Client: What surface does this nanobody cover on its target, Peptidase M4 from Burkholderiales?

The target: MKILRLLLMSVLLASAAGGLRADDDDQHDRARAAMAAGQIKPLGEILYQVEQRYMGRVVKTELERDNEIWIYELKLLPPNGRVYKLKINAQTGRIIGSKGQVQEKR

The starting nanobody: QLQLVESGGGLVQAGGSLRLSCTASGSAYEMGWFRQGPGKEREFVASIYVKSGKTYYVDSVKGRFTISRDNAKNTLYLQMNSLKSEDTAVYYCAAITRVRGSYDLHWGKGTRVTVSS

The predicted pose of the binder on its target:
């Protein structure tokens, strides 16, 4: 009887652990913490600047910390389907890297 | 299709105040204000993360402008105090939606603010 209850409690703990979406909360929490530090540009400003210069719809956004720098990494899906990535210094809004075939507007 | 409708623009004397409103037709991840002055590029003014309420301002408006949101009315506000002639612009409401990890930026049609000396 008590052994079965421990097994049921393990299943309940697993179910409770899956109740909150950690991926959305993690990205939101990192953005909130960086904004609280007063050093990071909001995603809306970054997306606007990128959309002025680069082709493609932003299909993924990640906020990373590398060598004490906050970096937005954007994955863009342009009309020709050849995805590419931009790395952006989140403090300055400047592009600091890319992967794949970058497609500029003009 | 997320729709954004701005209101509250007008003519105001320098040092005066104005409140802009933007009503959204749906949920957003982040909402904000941009502006475009005569002969200038559109620039960021202020934003708010809808879930956390965290705000951000461009340096030129800090202490003068306050962004806020009424979640029940799905309405974004920009309280603009101590207005200066350089604040003259068309103000655009903007929103970012997030659907299955995809981020899309949406715009209103804009509302004109003119600050006279």
């Amino acid at each position: 009887m008590k052994i079965l209850r421990l097994l049921l409690m393990s299943v309940l703990l697993a179910s409770a652990a899956g109740g909150l979406r950690a991926d959305d909360d993690d990205q939101h929490d990192r953005a909130r913490a960086a904004m609280a530090a007063g050093q990071i540009k909001p995603l809306g400003e970054i997306l606007y600047q990128v959309e002025q210069r680069y082709m493609g719809r932003v299909v993924k956004t990640e906020l990373e910390r590398d060598n004490e720098i906050w970096i937005y990494e954007l994955k863009l899906l342009p009309p020709n389907g050849r995805v590419y990535k931009l790395k952006i210094n989140a403090q300055t809004g400047r592009i600091i890297g890319s992967k794949g075939q970058v497609q500029e507007k003009r | 299709q997320l729709q954004l409708v701005e209101s509250g623009g007008g003519l105001v004397q320098a040092g005066g105040s104005l409140r802009l409103s933007c009503t959204a037709s749906g949920s957003a991840y982040e909402m904000g204000w941009f502006r475009q002055g005569p002969g200038k590029e559109r620039e960021f003014v202020a934003s708010i993360y809808v879930k956390s309420g965290k705000t951000y301002y461009v340096d030129s408006v800090k202490g003068r402008f306050t962004i806020s949101r009424d979640n029940a009315k799905n309405t974004l506000y920009l309280q603009m105090n101590s207005l200066k002639s350089e604040d003259t612009a068309v103000y655009y409401c903007a929103a970012i939606t997030r659907v299955r990890g995809s981020y899309d930026l949406h715009w209103g049609k804009g509302t004109r603010v003119t600050v006279s000396s």

Consultant: It covers a helix carrying target Leu43, Gly44, Leu47 and Tyr48, the preceding loop at Pro42, and a strand from Arg57 to Thr61. Numbering is sequential along each chain, with no antibody scheme. All structures and outcomes here are computed predictions, unconfirmed by experiment.

Client: The first round changes the binder by Glu30Asp + Tyr56Arg. How does it compare with the start?

Consultant: It is a predicted loss, so the start remains the baseline, our best design so far. Binder Glu30 hydrogen-bonds to the backbone of target Gly44, whereas the shorter aspartate holds no lasting contact. Arg56 keeps the tyrosine's contact with target Pro42 and adds Met35. Binder Tyr49 also gains target Met35 but loses its backbone bond to Leu43. The missing bonds are a plausible cause, though the two mutations are not separated.

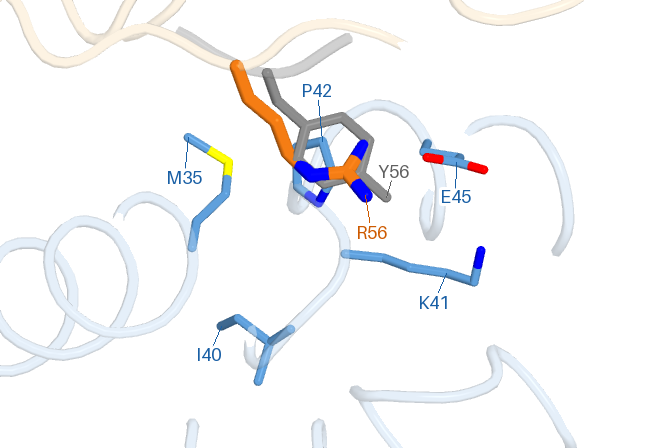
Tyr56Arg, with the old side chain gray, the new one orange, and target residues including Met35 and Pro42 blue. In every panel, a dashed line is a polar contact in that particular model; the description keeps to bonds found in a majority of the models.

Client: What does Gly101Leu do?

Consultant: It brings a large predicted loss. The glycine only grazes target Val59 and Lys60, and with leucine the binder has no reliable placement. The loop may need glycine's small size or backbone flexibility.

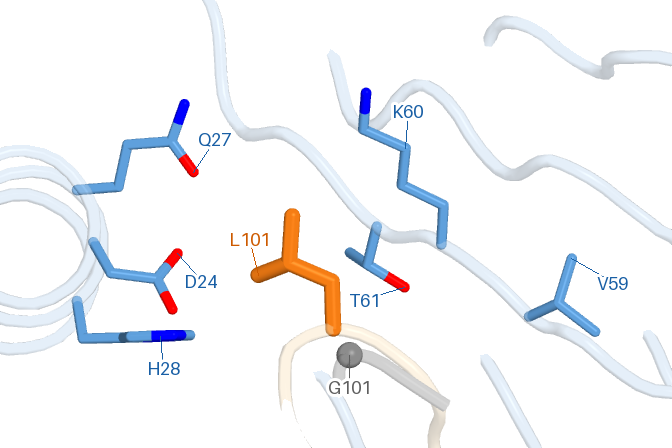
Gly101Leu near target Val59, Lys60 and Thr61.

Client: And Lys54Ser + Asp104Tyr?

Consultant: This is expected to be a stronger binder, and it becomes the baseline. Binder position 54 stays peripheral, brushing target Ala36 before and Arg32 after. Asp104 hardly meets target Arg57, while Tyr104 lies against it and hydrogen-bonds to it. An aromatic ring suits arginine's flat charged group, which may explain the gain, although the serine could contribute.

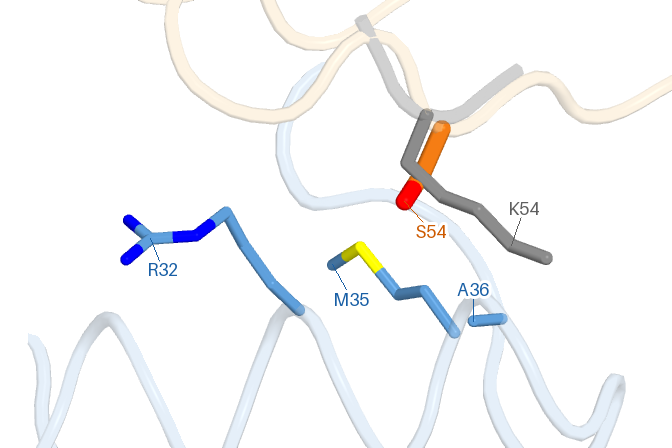
Lys54Ser beside target Arg32, Met35 and Ala36.

Client: How does Tyr29Trp + Gly101Asp fare on that baseline?

Consultant: The pair gives a predicted loss and is dropped. Binder Tyr29 rests on target His28 and Leu43, but the bulkier tryptophan keeps only His28. Asp101, like the glycine, merely skims the strand. Binder Tyr103 loses its packing with target Val58. New contacts apparently fail to compensate: binder Lys51 forms a salt bridge with target Asp25, and binder Ile96 meets target Leu43.

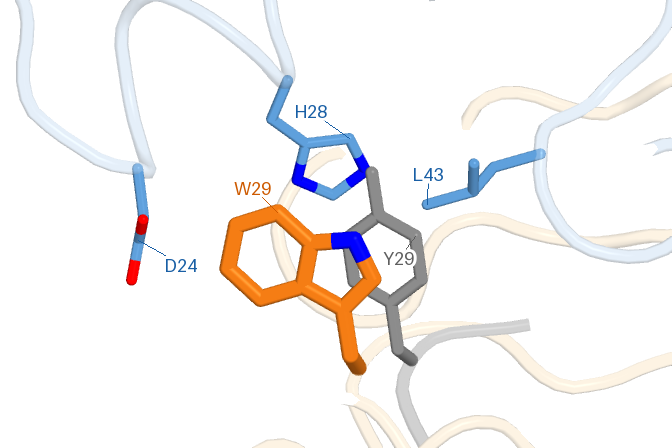
Tyr29Trp with target Asp24, His28 and Leu43.

Client: What about Tyr29Phe + Leu105Gly?

Consultant: A much weaker binder is expected, with no dependable bound arrangement. Phenylalanine removes the hydroxyl from a ring lying on target His28 and Leu43, and glycine removes the side chain covering target Tyr48. The latter looks more disruptive, but this round cannot assign the blame.

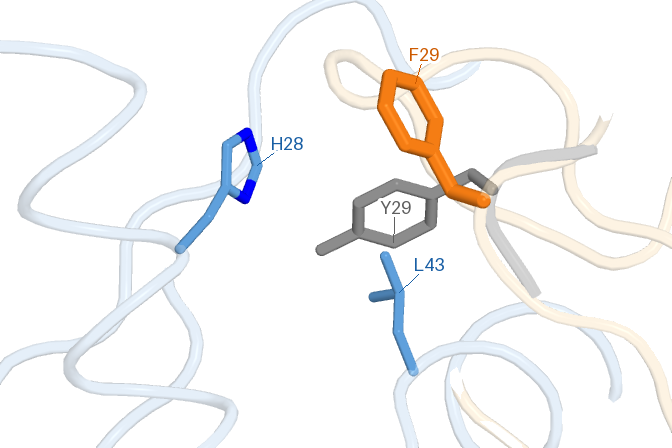
Tyr29Phe laid onto the baseline pose, beside target His28 and Leu43.

Client: What happens with Glu30Ile alone?

Consultant: The predicted loss is large, and the binder's position becomes uncertain. Isoleucine's hydrocarbon side chain cannot reproduce glutamate's hydrogen bond to the backbone of target Gly44. Near the start of a helix, backbone NH groups often need an outside partner, and a carboxylate suits that role.

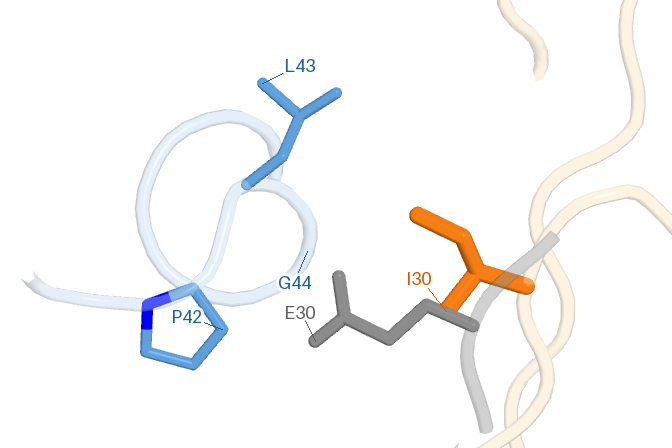
Glu30Ile near target Pro42, Leu43 and Gly44.

Client: And Glu30Val?

Consultant: Again there is a large predicted loss, without a trustworthy pose. Valine is smaller than isoleucine but equally unable to bond to target Gly44, which suggests that missing polar chemistry matters more than excess bulk.

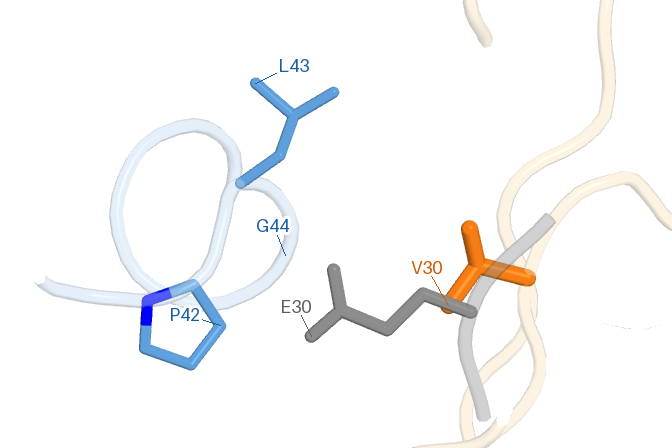
Glu30Val with target Pro42, Leu43 and Gly44.

Client: How does Ile96Glu turn out?

Consultant: It is expected to be a far weaker binder. The isoleucine sits against target Gly44 and Leu47, and the variant finds no convincing placement. Burying a charge on that nonpolar patch probably costs too much, since glutamate must shed water to get there.

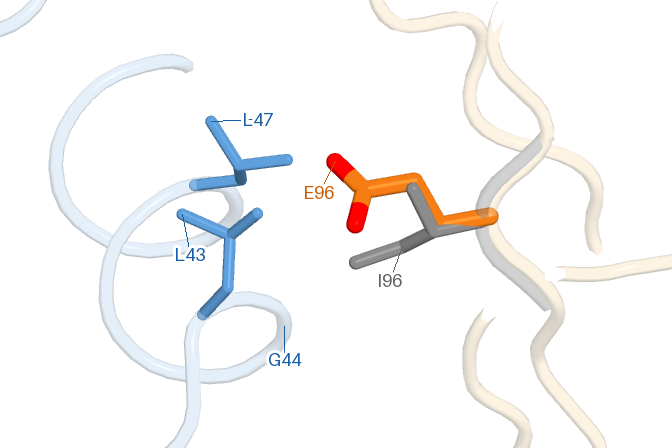
Ile96Glu overlaid on the baseline pose, with target Leu43, Gly44 and Leu47.

Client: What comes of Arg98Gln + Leu105Arg?

Consultant: A large predicted loss, with no clear binding geometry. In this baseline, binder Arg98 has no consistent target partner, while Leu105 lies against target Tyr48. Exchanging that hydrophobic contact for a charged side chain is the likelier problem, although neither mutation appears alone.

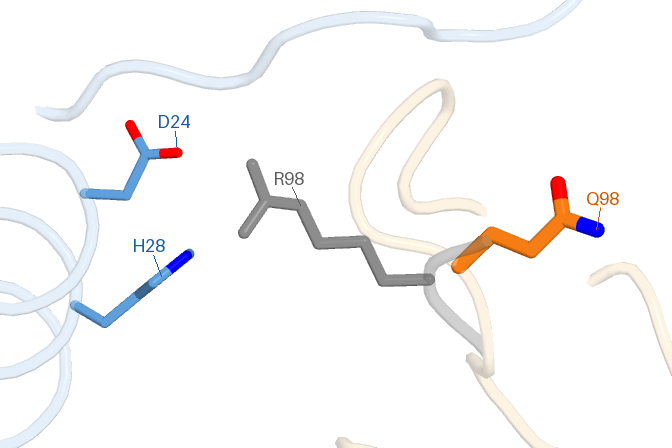
Arg98Gln placed on the baseline pose, near target Asp24 and His28.

Client: And Tyr49Glu + Leu105His?

Consultant: This too is expected to bind much more weakly, and it cannot be positioned with confidence. Binder Tyr49 contacts target Met35 and bonds to the backbone of Leu43, while binder Leu105 covers target Tyr48. Both replacements are more polar and differently shaped, so either could undo the fit.

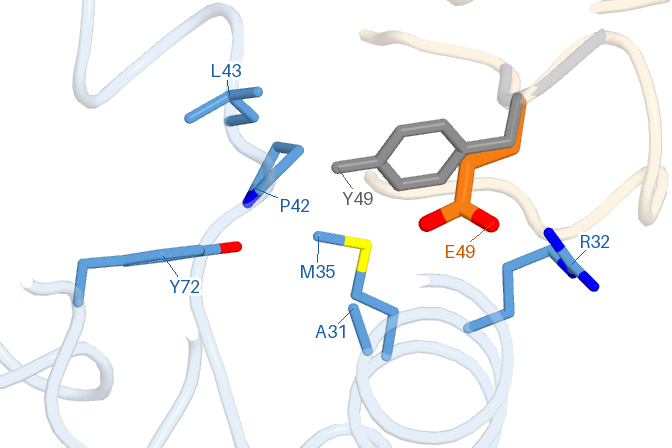
Tyr49Glu superimposed on the baseline pose, with target Met35, Pro42, Leu43 and Tyr72.

Client: What is the result for Thr97Gln?

Consultant: A predicted gain, so Gln97 joins the baseline. Neither the threonine nor the glutamine touches the target consistently, and the contacts do not explain the improvement.

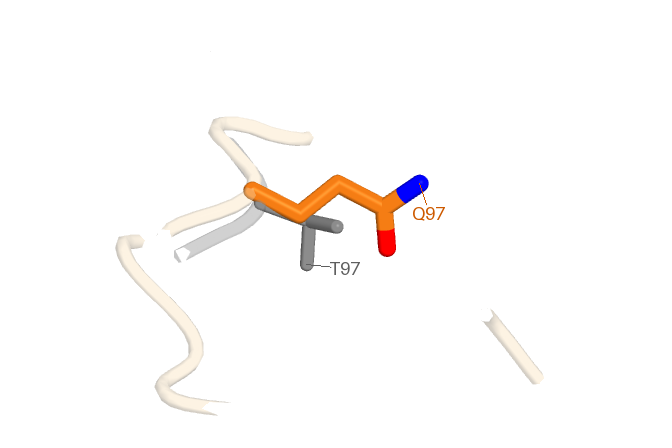
Thr97Gln, with no target residue close enough to be drawn.

Client: How about Ser54Tyr + Ile96Val?

Consultant: That design is expected to be a stronger binder, and both mutations are carried forward. Where serine only brushes target Arg32 and Ala36, tyrosine settles onto Met35 and Ala36. Valine keeps the isoleucine's contact with target Leu47 but gives up Gly44, and binder Tyr56 gains target Ile40. Wider coverage of nonpolar surface is a reasonable explanation, with each mutation's share unknown.

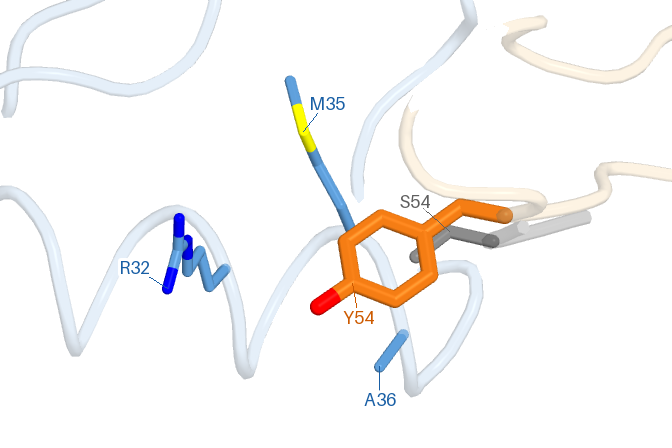
Ser54Tyr beside target Arg32, Met35 and Ala36.

Client: From there, what does Val96Thr + Tyr104Glu give?

Consultant: It gives a predicted loss, leaving the baseline unchanged. Threonine is shaped like valine but more polar, and the packing on target Leu47 fades to a light touch. Glutamate loses the tyrosine's contact with target Arg57, despite carrying the opposite charge to it. The binder shifts, and its Ser102 engages target Val58 through Lys60. However, binder Glu30 loses a backbone bond to target Leu43, and binder Tyr56 leaves target Gly38 and Ile40.

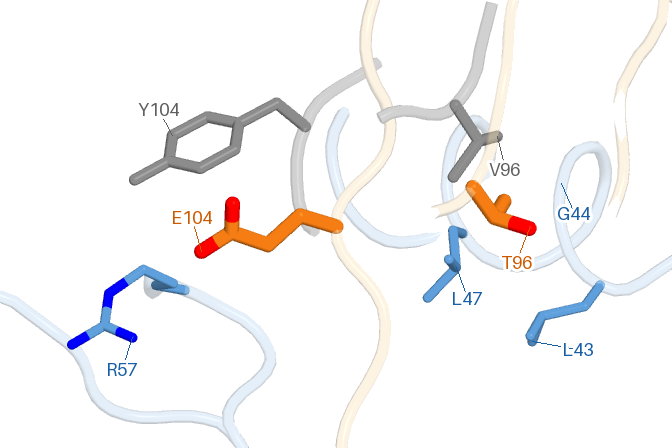
Val96Thr + Tyr104Glu with target Gly44, Leu47 and Arg57.

Client: What about Tyr49Phe?

Consultant: The outcome is a large predicted loss. The ring still meets target Pro42 and even adds Met35, but the hydrogen bond to the backbone of target Leu43 disappears. Since only a hydroxyl is removed, that bond appears to be worth more than the added packing.

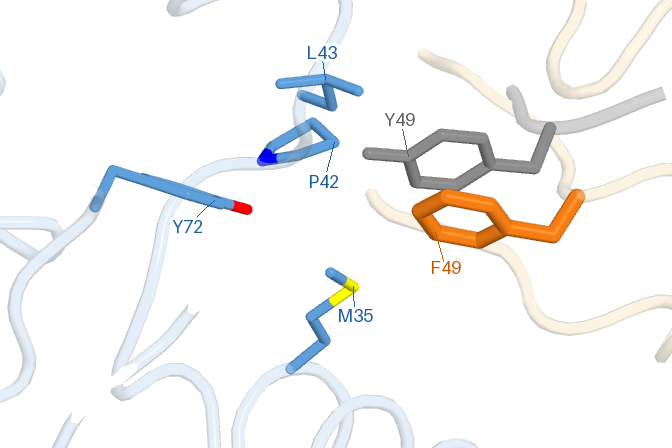
Tyr49Phe among target Met35, Pro42, Leu43 and Tyr72.

Client: And Glu30Phe?

Consultant: A much weaker binder is predicted. The baseline glutamate bonds to the backbones of target Leu43 and Gly44, whereas phenylalanine simply leans on Pro42 and Gly44. In the shifted pose, binder Tyr104 gains a hydrogen bond to target Arg57, but binder Tyr49 leaves target Pro42, and binder Tyr54 leaves target Met35 and Ala36. Packing again seems a poor substitute for backbone bonds.

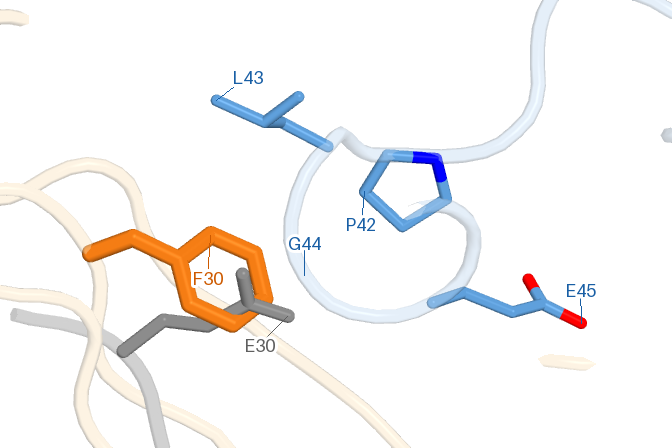
Glu30Phe beside target Pro42, Leu43, Gly44 and Glu45.

Client: How does Ser47Thr + Tyr49Phe compare with the baseline?

Consultant: It shows a predicted loss. Threonine rests on target Pro42, which serine scarcely reaches. Phe49 keeps that same proline contact but lacks the bond to target Leu43, and binder Tyr56 loses target Gly38. The setback is milder than with Tyr49Phe alone, so threonine's extra methyl group may compensate in part.

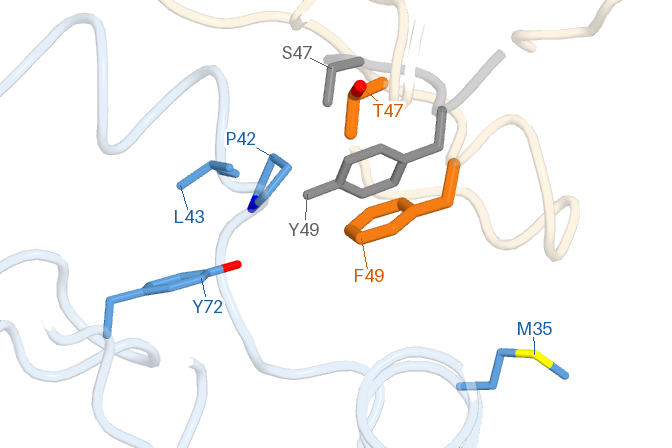
Ser47Thr + Tyr49Phe with target Met35, Pro42 and Leu43.

Client: What does Tyr49Leu + Tyr54Arg do?

Consultant: It is expected to be a weaker binder. Leucine meets target His28 in place of the tyrosine's Pro42 contact and Leu43 backbone bond. Arginine preserves the packing on target Met35 and Ala36. The pose moves, and binder Tyr56 comes away from target Gly38, Ile40 and Lys41. The lost bond may again contribute, though the contacts do not show why this pair costs less than Tyr49Phe alone.

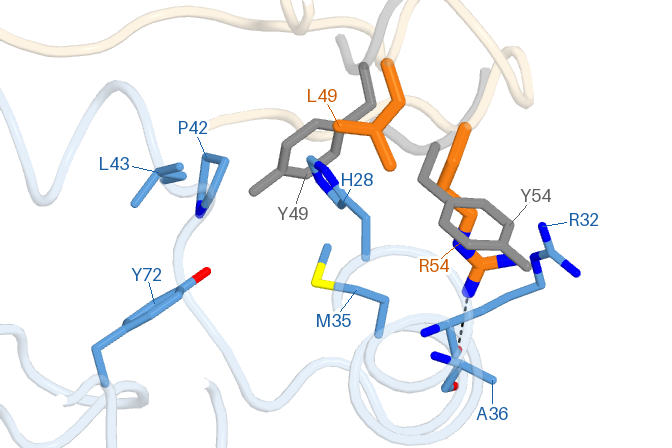
Tyr49Leu + Tyr54Arg near target His28, Met35, Ala36, Pro42 and Leu43.

Client: And Tyr103Leu + Tyr104Asp?

Consultant: That round ends in a predicted loss. The binder shifts, and Leu103 retains the backbone-to-backbone bond with target Val58. It loses the tyrosine's packing on target Leu43, Val58, Lys60 and Thr61, along with the hydrogen bond to Thr61. Asp104 gives up the contact with target Arg57. Backbone pairing thus survives, but the strand seems better served with aromatic side chains over it.

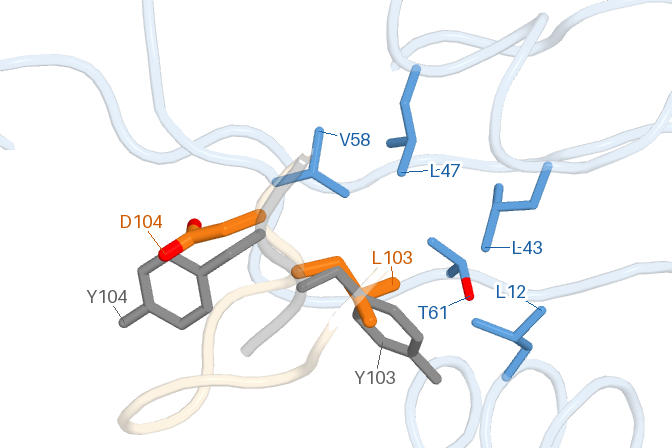
Tyr103Leu + Tyr104Asp, with the old binder laid onto the new pose, near target Leu43, Val58 and Thr61.

Client: Which design is best overall?

Consultant: The baseline reached with Ser54Tyr + Ile96Val. Relative to the start, it carries Lys54Tyr + Ile96Val + Thr97Gln + Asp104Tyr. Its interface is modelled with confidence, and it is expected to be a far stronger binder.

Its sequence: QLQLVESGGGLVQAGGSLRLSCTASGSAYEMGWFRQGPGKEREFVASIYVKSGYTYYVDSVKGRFTISRDNAKNTLYLQMNSLKSEDTAVYYCAAVQRVRGSYYLHWGKGTRVTVSS

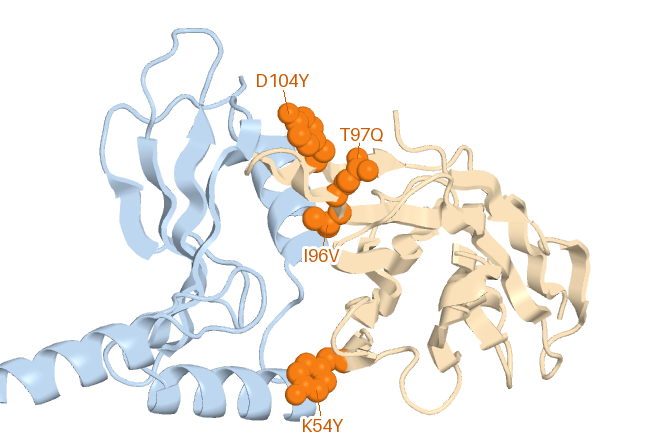
The whole final complex, with the target pale blue, the binder pale orange, and side chains that differ from the start as orange spheres.

Client: So what does this target want from a binder?

Consultant: The predictions favor hydrogen-bond partners for the target backbone at Leu43 and Gly44. Binder Glu30 supplies a carboxylate with enough reach, and binder Tyr49 a hydroxyl on a rigid ring.

Around those bonds, they favor hydrophobic and aromatic cover. Valine or isoleucine at binder position 96 suits target Leu47, and binder Leu105 meets target Tyr48, as do the binder's unvaried Phe34, Arg42 and Trp107. Binder Tyr54 covers target Met35 and Ala36, while binder Tyr56 lies along the adjoining loop. At the target strand, binder Tyr103 combines backbone pairing with ring packing, and binder Tyr104 rests on target Arg57. Binder Gln97 is also preferred, for no evident contact reason.

They argue against nonpolar residues at binder position 30, removing the hydroxyl at 49, a charge at 96 and bulk at 101. With less certainty, because those mutations come in pairs, they also disfavor shortening Glu30, replacing Leu105 or Tyr103, and putting an acidic side chain at 104.